Student: The target is an HTH hxlR-type domain-containing protein: MPETIVQAEVCDDECPIKKTAEVIEGRWTTLVIRELLPGKKRFSEIQRALTGISPKVLTVRLRLLERRQLVTRTVFATVPPMTEYELTPLGRRLETVLEAMAEFGRQLPSDVGH

The starting minibinder is: SEIEELFKLVKKKVKKTVEYVLKNDDDIEYYLEALKEVFEMYINKLDLPEEEKKKLLKEYMEYAKEMFEKYKKEKNQ

Folding the sequences together gives this model.
């Protein structure tokens, strides 16, 4: 009987899908990652590219990504100070995840995105 | 002392940053977070226990917030 063993039905905290979903959850997180794909950006550059994001929300998203080792932050002690963000090698691997999300999204009916 | 000289540097940095941010009507919360990172860079160079470093960071952040409040009040007059 080749398929009599049922996979575990509960996705716990070590479930790869759950871990990935927690990284990309929220309106802005995937957009922040996408903005960093071309290269490192200053905080203000990211904020300007993501029309409507508040600095507080952007800060929260970037700190989450840093805690998850997906971005690095560099602060410059200029006047005023500024921060710069860059994807880590692990964070850059999210590009294929984002591509898969975009492919699926293109399959959705136009009125679902409202 | 080293801590006294650091606080003089902190006060100067805060004053210049606050003047810039308020003159340009820029985002205070963003610059407070950036200042926190700069203060951490300065404090981490000190040979102090981590608990003492946390106390200094708290003091410097309170100073920065007070200066933003002070100059914001003066700007609105």
């Amino acid at each position: 009987m080749p398929e009599t063993i049922v996979q575990a039905e509960v996705c716990d905290d070590e479930c790869p899908i759950k871990k990935t979903a927690e990284v990309i959850e929220g309106r802005w997180t995937t957009l922040v990652i996408r903005e960093l794909l071309p290269g490192k950006k200053r905080f203000s550059e990211i904020q300007r590219a993501l029309t409507g994001i508040s600095p507080k929300v952007l800060t929260v998203r970037l700190r989450l990504l840093e805690r998850r080792q997906l971005v690095t932050r560099t602060v410059f002690a200029t006047v005023p100070p500024m921060t710069e963000y860059e994807l880590t090698p692990l964070g850059r691997r999210l590009e294929t995840v984002l591509e898969a999300m975009a492919e699926f999204g293109r399959q959705l009916p136009s009125d679902v995105g409202h | 002392s080293e801590i006294e000289e650091l606080f003089k540097l902190v006060k100067k940095k805060v004053k210049k940053t606050v003047e810039y941010v308020l003159k340009n009507d820029d985002d205070i919360e963003y610059y407070l977070e950036a200042l926190k990172e700069v203060f951490e860079m300065y404090i981490n160079k000190l040979d102090l226990p981590e608990e003492e470093k946390k106390k200094l960071l708290k003091e410097y952040m309170e100073y920065a917030k007070e200066m933003f409040e002070k100059y914001k009040k003066e700007k609105n007059q």

Every structure and binding change here is a computed prediction, unconfirmed by measurement.

The first round swaps Y30D and Y31F in the binder's second helix, where neither tyrosine has known contacts because the starting design cannot be placed reliably. Is stronger binding predicted?

Tutor: No, predicted binding weakens. The variant cannot be placed reliably either, so contacts offer no explanation. The starting design remains our template, the best so far.

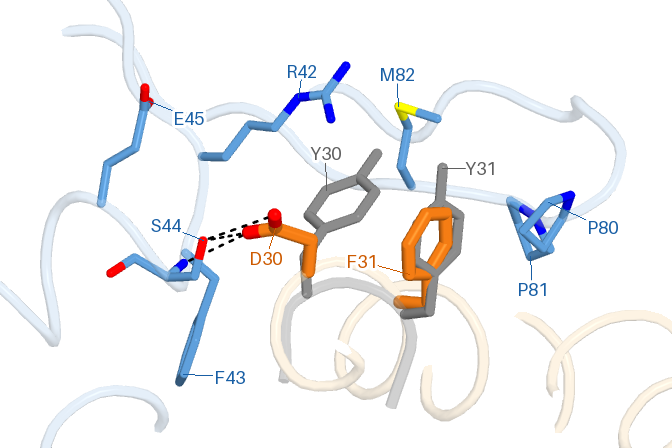
Y30D and Y31F near target Phe43 and Pro81, with the old binder laid onto the new pose, old side chains gray, new ones orange and target residues blue. Each close-up shows one of several predicted models, with close polar atoms joined by dashes; a bond that most other predictions lack is treated as absent in the text.

Student: Next are E33D and A34T in the same helix, again without known contacts. Does this variant outperform the template in predicted binding?

Tutor: Yes, it does, and becomes the template. The binder now has a defined position, with its Thr34 against target Pro81 and Met82, while its Asp33 makes no lasting contact. Threonine's extra bulk may provide a foothold, though the swaps are not separated.

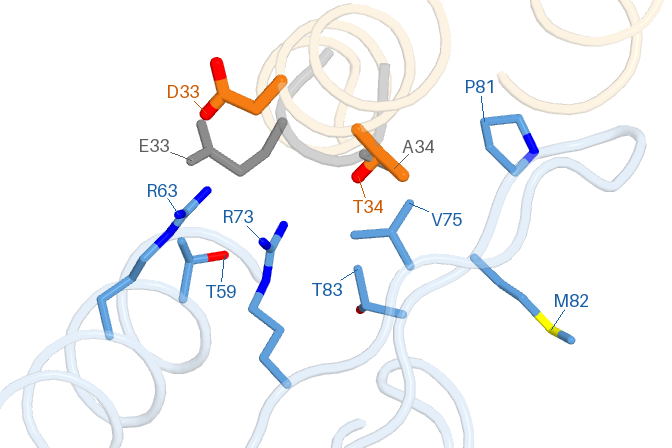
E33D and A34T with target Arg63, Arg73, Pro81 and Met82.

Student: Now D26M and Y30D. The binder's loop residue Asp26 has no steady partner; its Tyr30 lies against target Phe43 and hydrogen-bonds to Thr83. Is this variant expected to bind worse?

Tutor: No, better, and both swaps carry forward. Met26 rests on target Phe43 and Pro55, while Asp30 meets target Thr59 and forms salt bridges with Arg63 and Arg73. Binder Asp33 also gains a bridge to Arg63, and binder Thr34 a hydrogen bond to Arg73. Matching a greasy side chain to a nonpolar patch and an acid to arginines plausibly explains the gain.

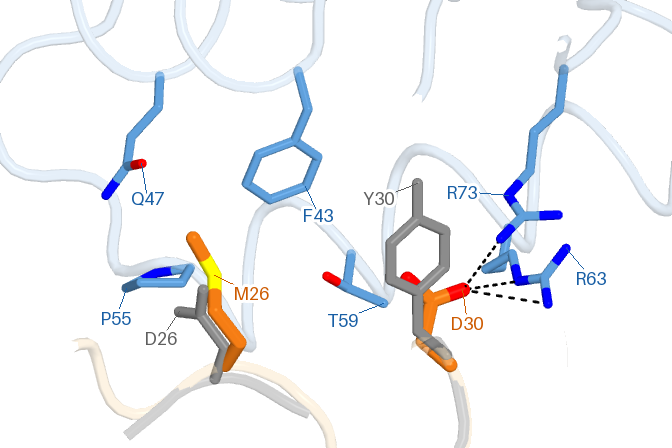
D26M and Y30D near target Phe43, Pro55, Arg63 and Arg73, with the old binder laid onto the new pose.

Student: Take K13Y with M26I. Lys13, in the binder's first helix, hydrogen-bonds to the target backbone at Ala77 and Thr78 and touches Pro81; Met26 covers target Phe43 and Pro55. Rate the predicted effect: helps, hurts, or neutral?

Tutor: Hurts. Tyr13 keeps the Ala77 bond and spreads along that target loop, but Ile26 only grazes Pro55. The shorter, branched isoleucine may lack methionine's reach.

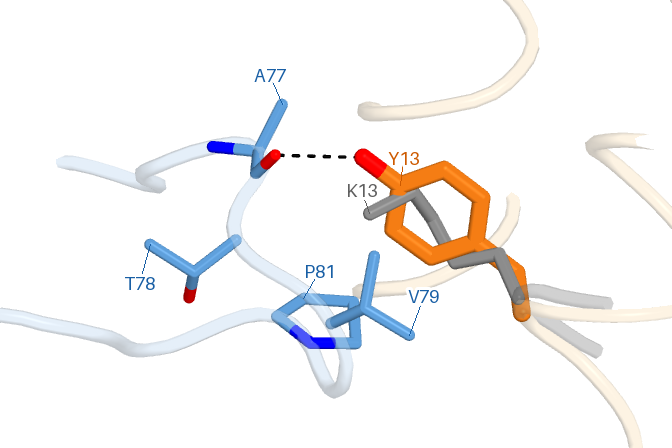
K13Y beside target Ala77, Thr78, Val79 and Pro81.

Student: M26S and D30E replace that methionine and the aspartate bridging the target's arginines. Do they bring stronger modelled binding?

Tutor: No, it weakens sharply, and the binder's placement becomes uncertain. Serine may be too small and polar, or glutamate too long.

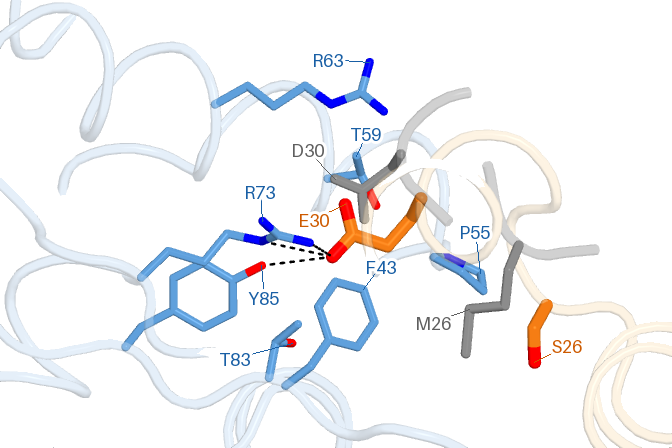
M26S and D30E with target Phe43, Pro55, Arg63 and Arg73.

Student: Binder Tyr20, in the first helix, leans on target Pro80, and binder Asp33 pairs with target Arg63. Is Y20M with D33F predicted to outperform the template?

Tutor: No, it underperforms badly, with no dependable placement. Losing a ring against proline, a charge beside arginine, or both could be responsible.

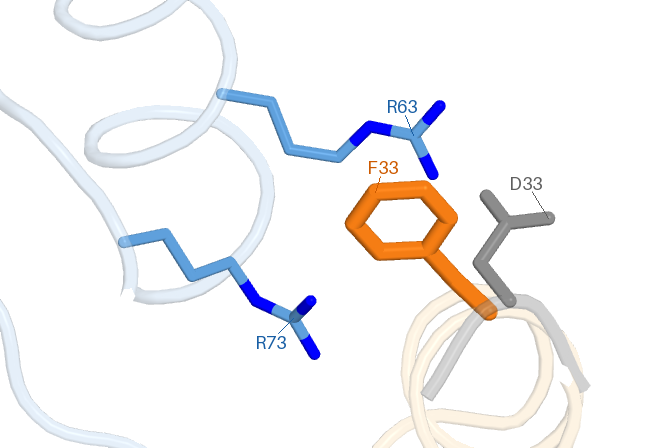
D33F near target Arg63 and Arg73.

Student: Y31F comes alone this round, where the binder's tyrosine just brushes target Pro81. Is it expected to bind worse?

Tutor: Yes, worse. Phe31 brushes the same proline, while binder Tyr42 loses contact with target Ala77. The hydroxyl seems useful, though the contacts don't show why.

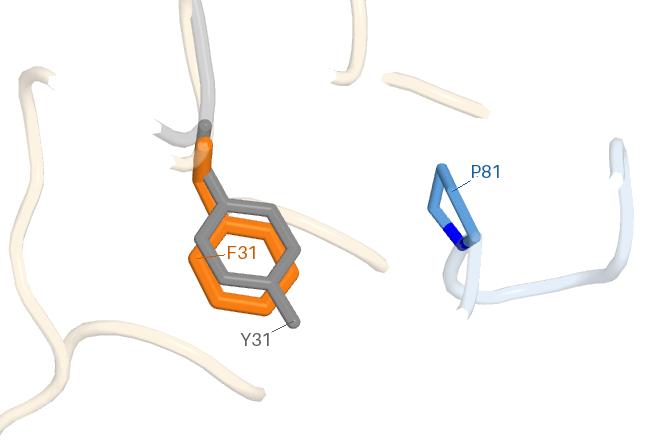
Y31F beside target Pro81.

Student: The binder's loop residue Asp25 forms a salt bridge with target Lys56, and its second-helix Met41 touches target Val75. How do the predictions rate D25L with M41E?

Tutor: The pair hurts greatly, leaving no trustworthy placement. Both swaps look mismatched: leucine cannot pair with lysine's charge, and glutamate brings charge to a nonpolar contact.

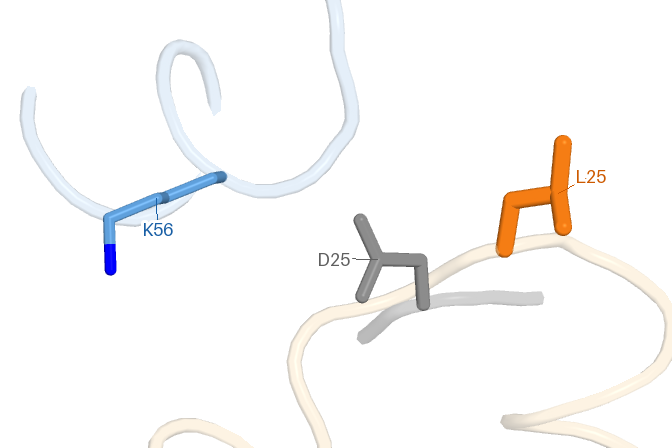
D25L near target Lys56.

Student: K13L replaces the lysine that touches target Pro81 and bonds to the backbone of Ala77 and Thr78. Does it strengthen predicted binding?

Tutor: Yes, by a large margin, making this the template. Leu13 nestles against target Val79 and Pro81 without those hydrogen bonds. This loop apparently rewards nonpolar packing, perhaps because partly burying lysine's charge costs more than its bonds repay.

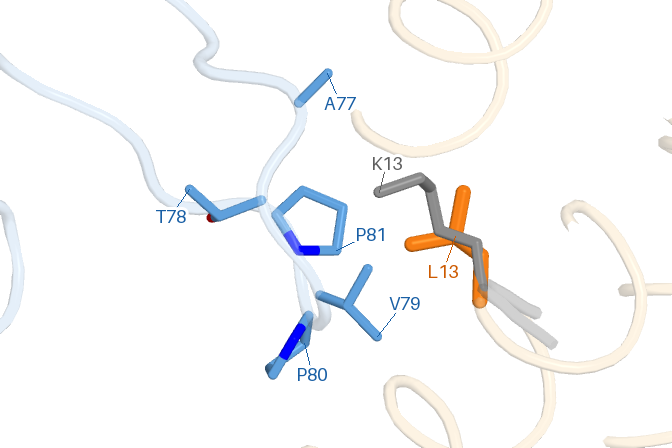
K13L beside the target loop from Ala77 to Pro81.

Student: In the binder's second helix, Met41 touches target Val75 and Tyr42 touches target Ala77. Does M41Y with Y42M outperform the template in modelled binding?

Tutor: No, it underperforms. Neither replacement holds a steady contact, although binder Tyr31 settles against target Pro81. Side-chain shape seems to matter here, beyond greasiness alone.

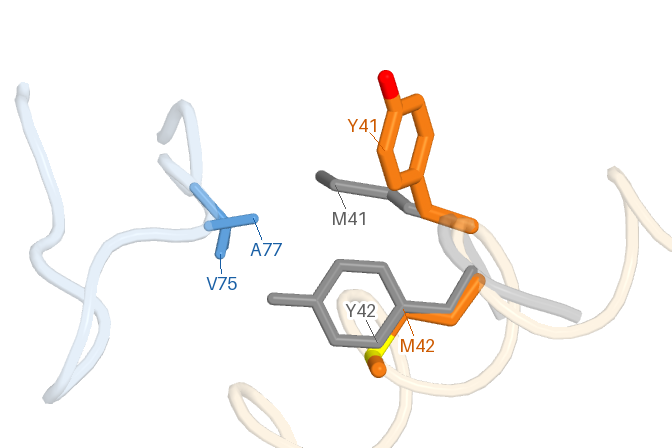
M41Y and Y42M with target Val75 and Ala77.

Student: Next, N24F and E37I. The binder's first-helix Asn24 skims target Pro55; its second-helix Glu37 bridges to target Arg73 and touches Val75. Is predicted binding going to be worse?

Tutor: Yes, much worse. Phe24 finds no lasting partner, and Ile37 keeps only Val75. Binder Asp25, Asp27 and Asp30 lose target Lys56, Thr59 and Arg63 respectively, suggesting a disturbance around the binder's loop.

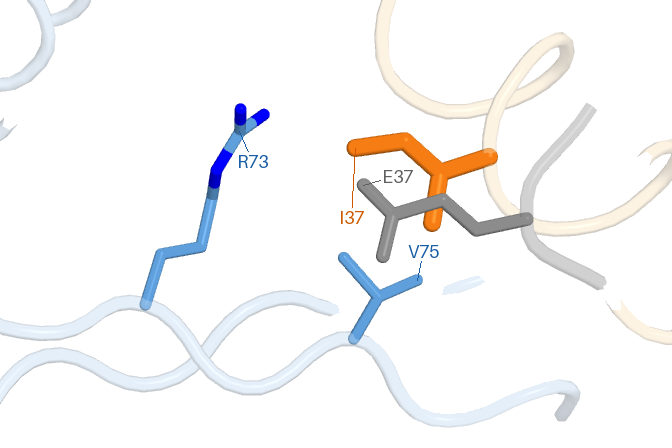
E37I beside target Arg73 and Val75.

Student: E37T alone replaces that same glutamate next to target Arg73 and Val75. Is it predicted to help, hurt, or be neutral?

Tutor: Roughly neutral, so the template keeps Glu37. Thr37 retains Val75 without the salt bridge. That bridge therefore looks dispensable, and its loss alone probably doesn't explain the previous round.

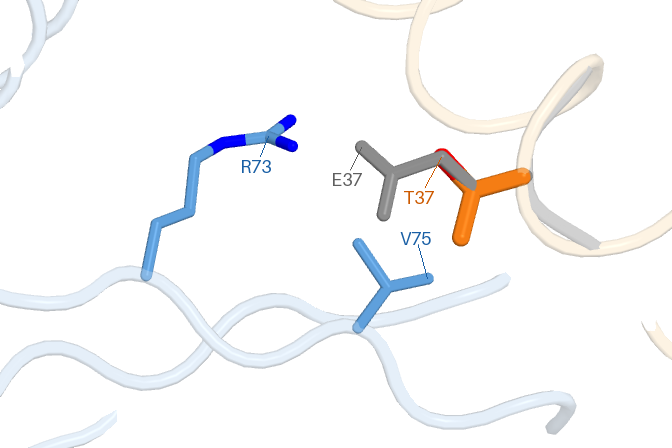
E37T beside target Arg73 and Val75.

Student: Now L22F and D30Y. The binder's first-helix Leu22 has no regular target contact, while its Asp30 engages target Thr59, Arg63 and Arg73. Does stronger computed binding result?

Tutor: No, it weakens greatly. Phe22 also lacks a steady partner. Tyr30 touches target Phe43 and Thr59 and hydrogen-bonds to Thr83 and Tyr85, but the arginine bridges vanish, as does binder Asp25's bridge to target Lys56. The new contacts seemingly cannot replace charge pairing, though Phe22 may contribute.

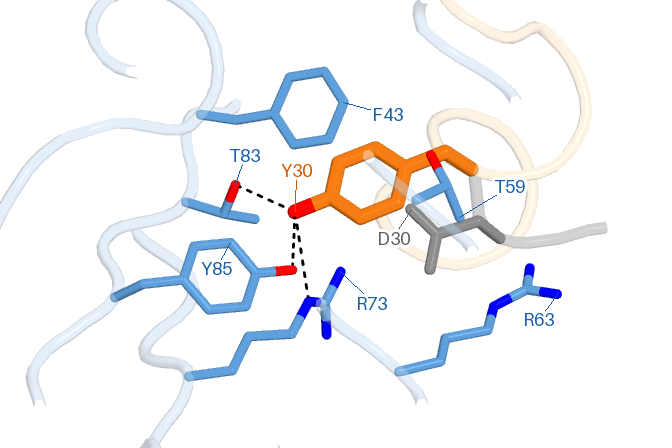
D30Y among target Phe43, Arg63, Arg73, Thr83 and Tyr85.

Student: D25H and M26S alter the binder loop where it meets target Lys56, Phe43 and Pro55. Is this variant expected to outperform the template?

Tutor: No, it falls far short. His25 and Ser26 merely graze Pro55, and binder Asp27 leaves target Thr59. Removing both the salt bridge and the nonpolar contact probably loosens the loop's hold.

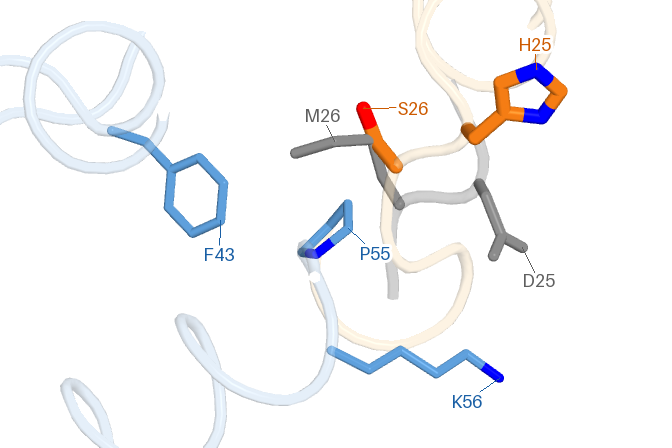
D25H and M26S with target Phe43, Pro55 and Lys56.

Student: E40Q changes a glutamate in the binder's second helix with no steady target partner. Is it predicted to bind worse?

Tutor: No, about equally, and the template stands. Gln40 finds no partner either, so this charge seems unimportant to the interface.

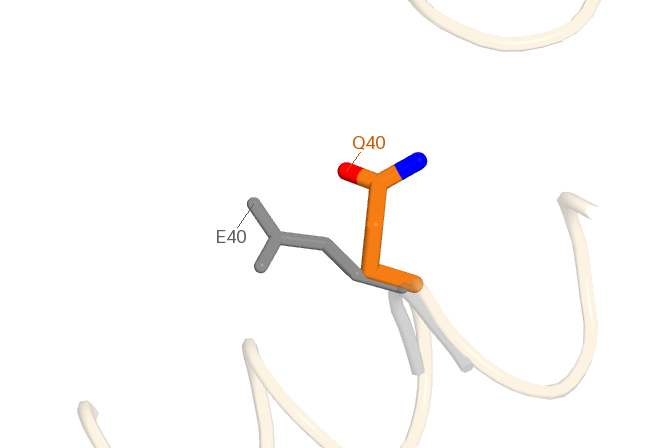
E40Q, with no target residue close enough to draw.

Student: Rate the prediction for L6I with T34L. The binder's first-helix Leu6 makes no lasting target contact; its Thr34 hydrogen-bonds to target Arg73 and touches Val75 and Pro81.

Tutor: It hurts. Ile6 stays unengaged. Leu34 touches target Arg73, Val75, Pro81 and Thr83 but loses the hydrogen bond, and binder Met41 loses Val75. A small polar side chain may fit better, although the swaps are not separated.

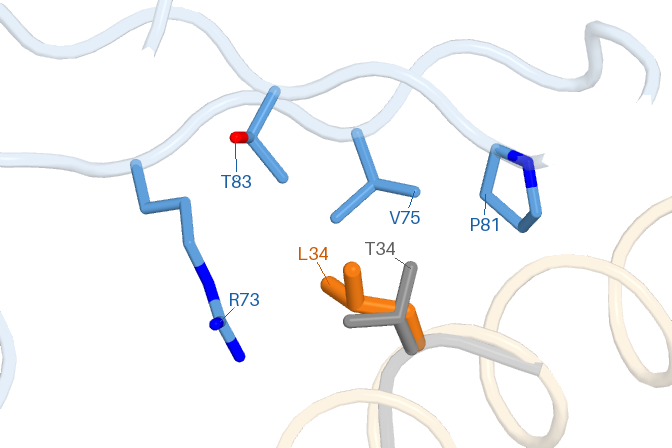
T34L among target Arg73, Val75, Pro81 and Thr83.

Student: Binder Leu13 sits against target Val79 and Pro81, and binder Tyr42 against target Ala77. Do L13M and Y42F bring stronger predicted binding?

Tutor: No, it roughly matches the template, which stays. Met13 keeps Pro81 and Phe42 keeps Ala77, though binder Asp30 loses its bridge to target Arg73. Similar nonpolar side chains appear tolerated.

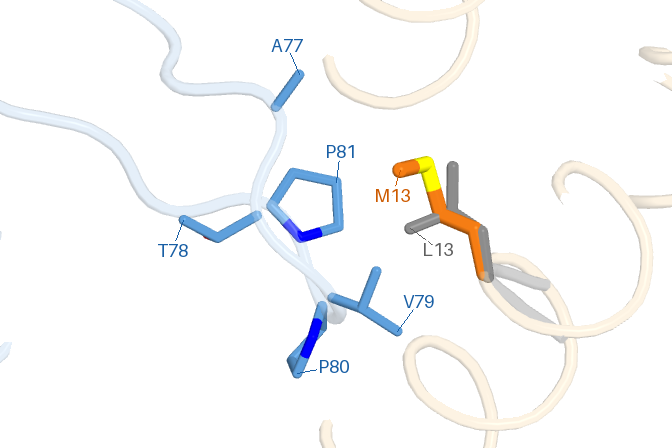
L13M beside the target loop from Ala77 to Pro81.

Student: Which design is best overall?

Tutor: The one carrying K13L, D26M, Y30D, E33D and A34T, which has a confidently modelled interface and is predicted to bind far better than the start: SEIEELFKLVKKLVKKTVEYVLKNDMDIEDYLDTLKEVFEMYINKLDLPEEEKKKLLKEYMEYAKEMFEKYKKEKNQ

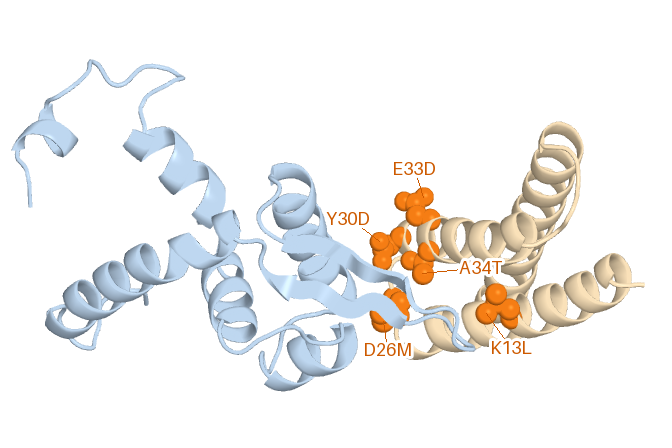
The final complex, with the target pale blue, the binder pale orange and side chains that differ from the start as orange spheres.

Student: What does this target want from a binder?

Tutor: The predictions favor nonpolar packing along the target's strand and loop from Val75 to Pro81. Leucine at binder position 13 has the clearest support, with binder Tyr20, Val38, Met41 and an aromatic ring at 42 extending that surface. They also favor methionine at binder position 26 against target Phe43 and Pro55, and aspartates at binder positions 25, 30 and 33 facing target Lys56, Arg63 and Arg73. Binder Thr34 combines packing with a hydrogen bond, and Tyr31 is preferred over phenylalanine, while positions 37 and 40 can spare their charges.

Most evidence comes from paired swaps, but it argues against removing those aspartates, shortening the binder's Met26, enlarging its Thr34, or putting charge or a bulky ring at position 41.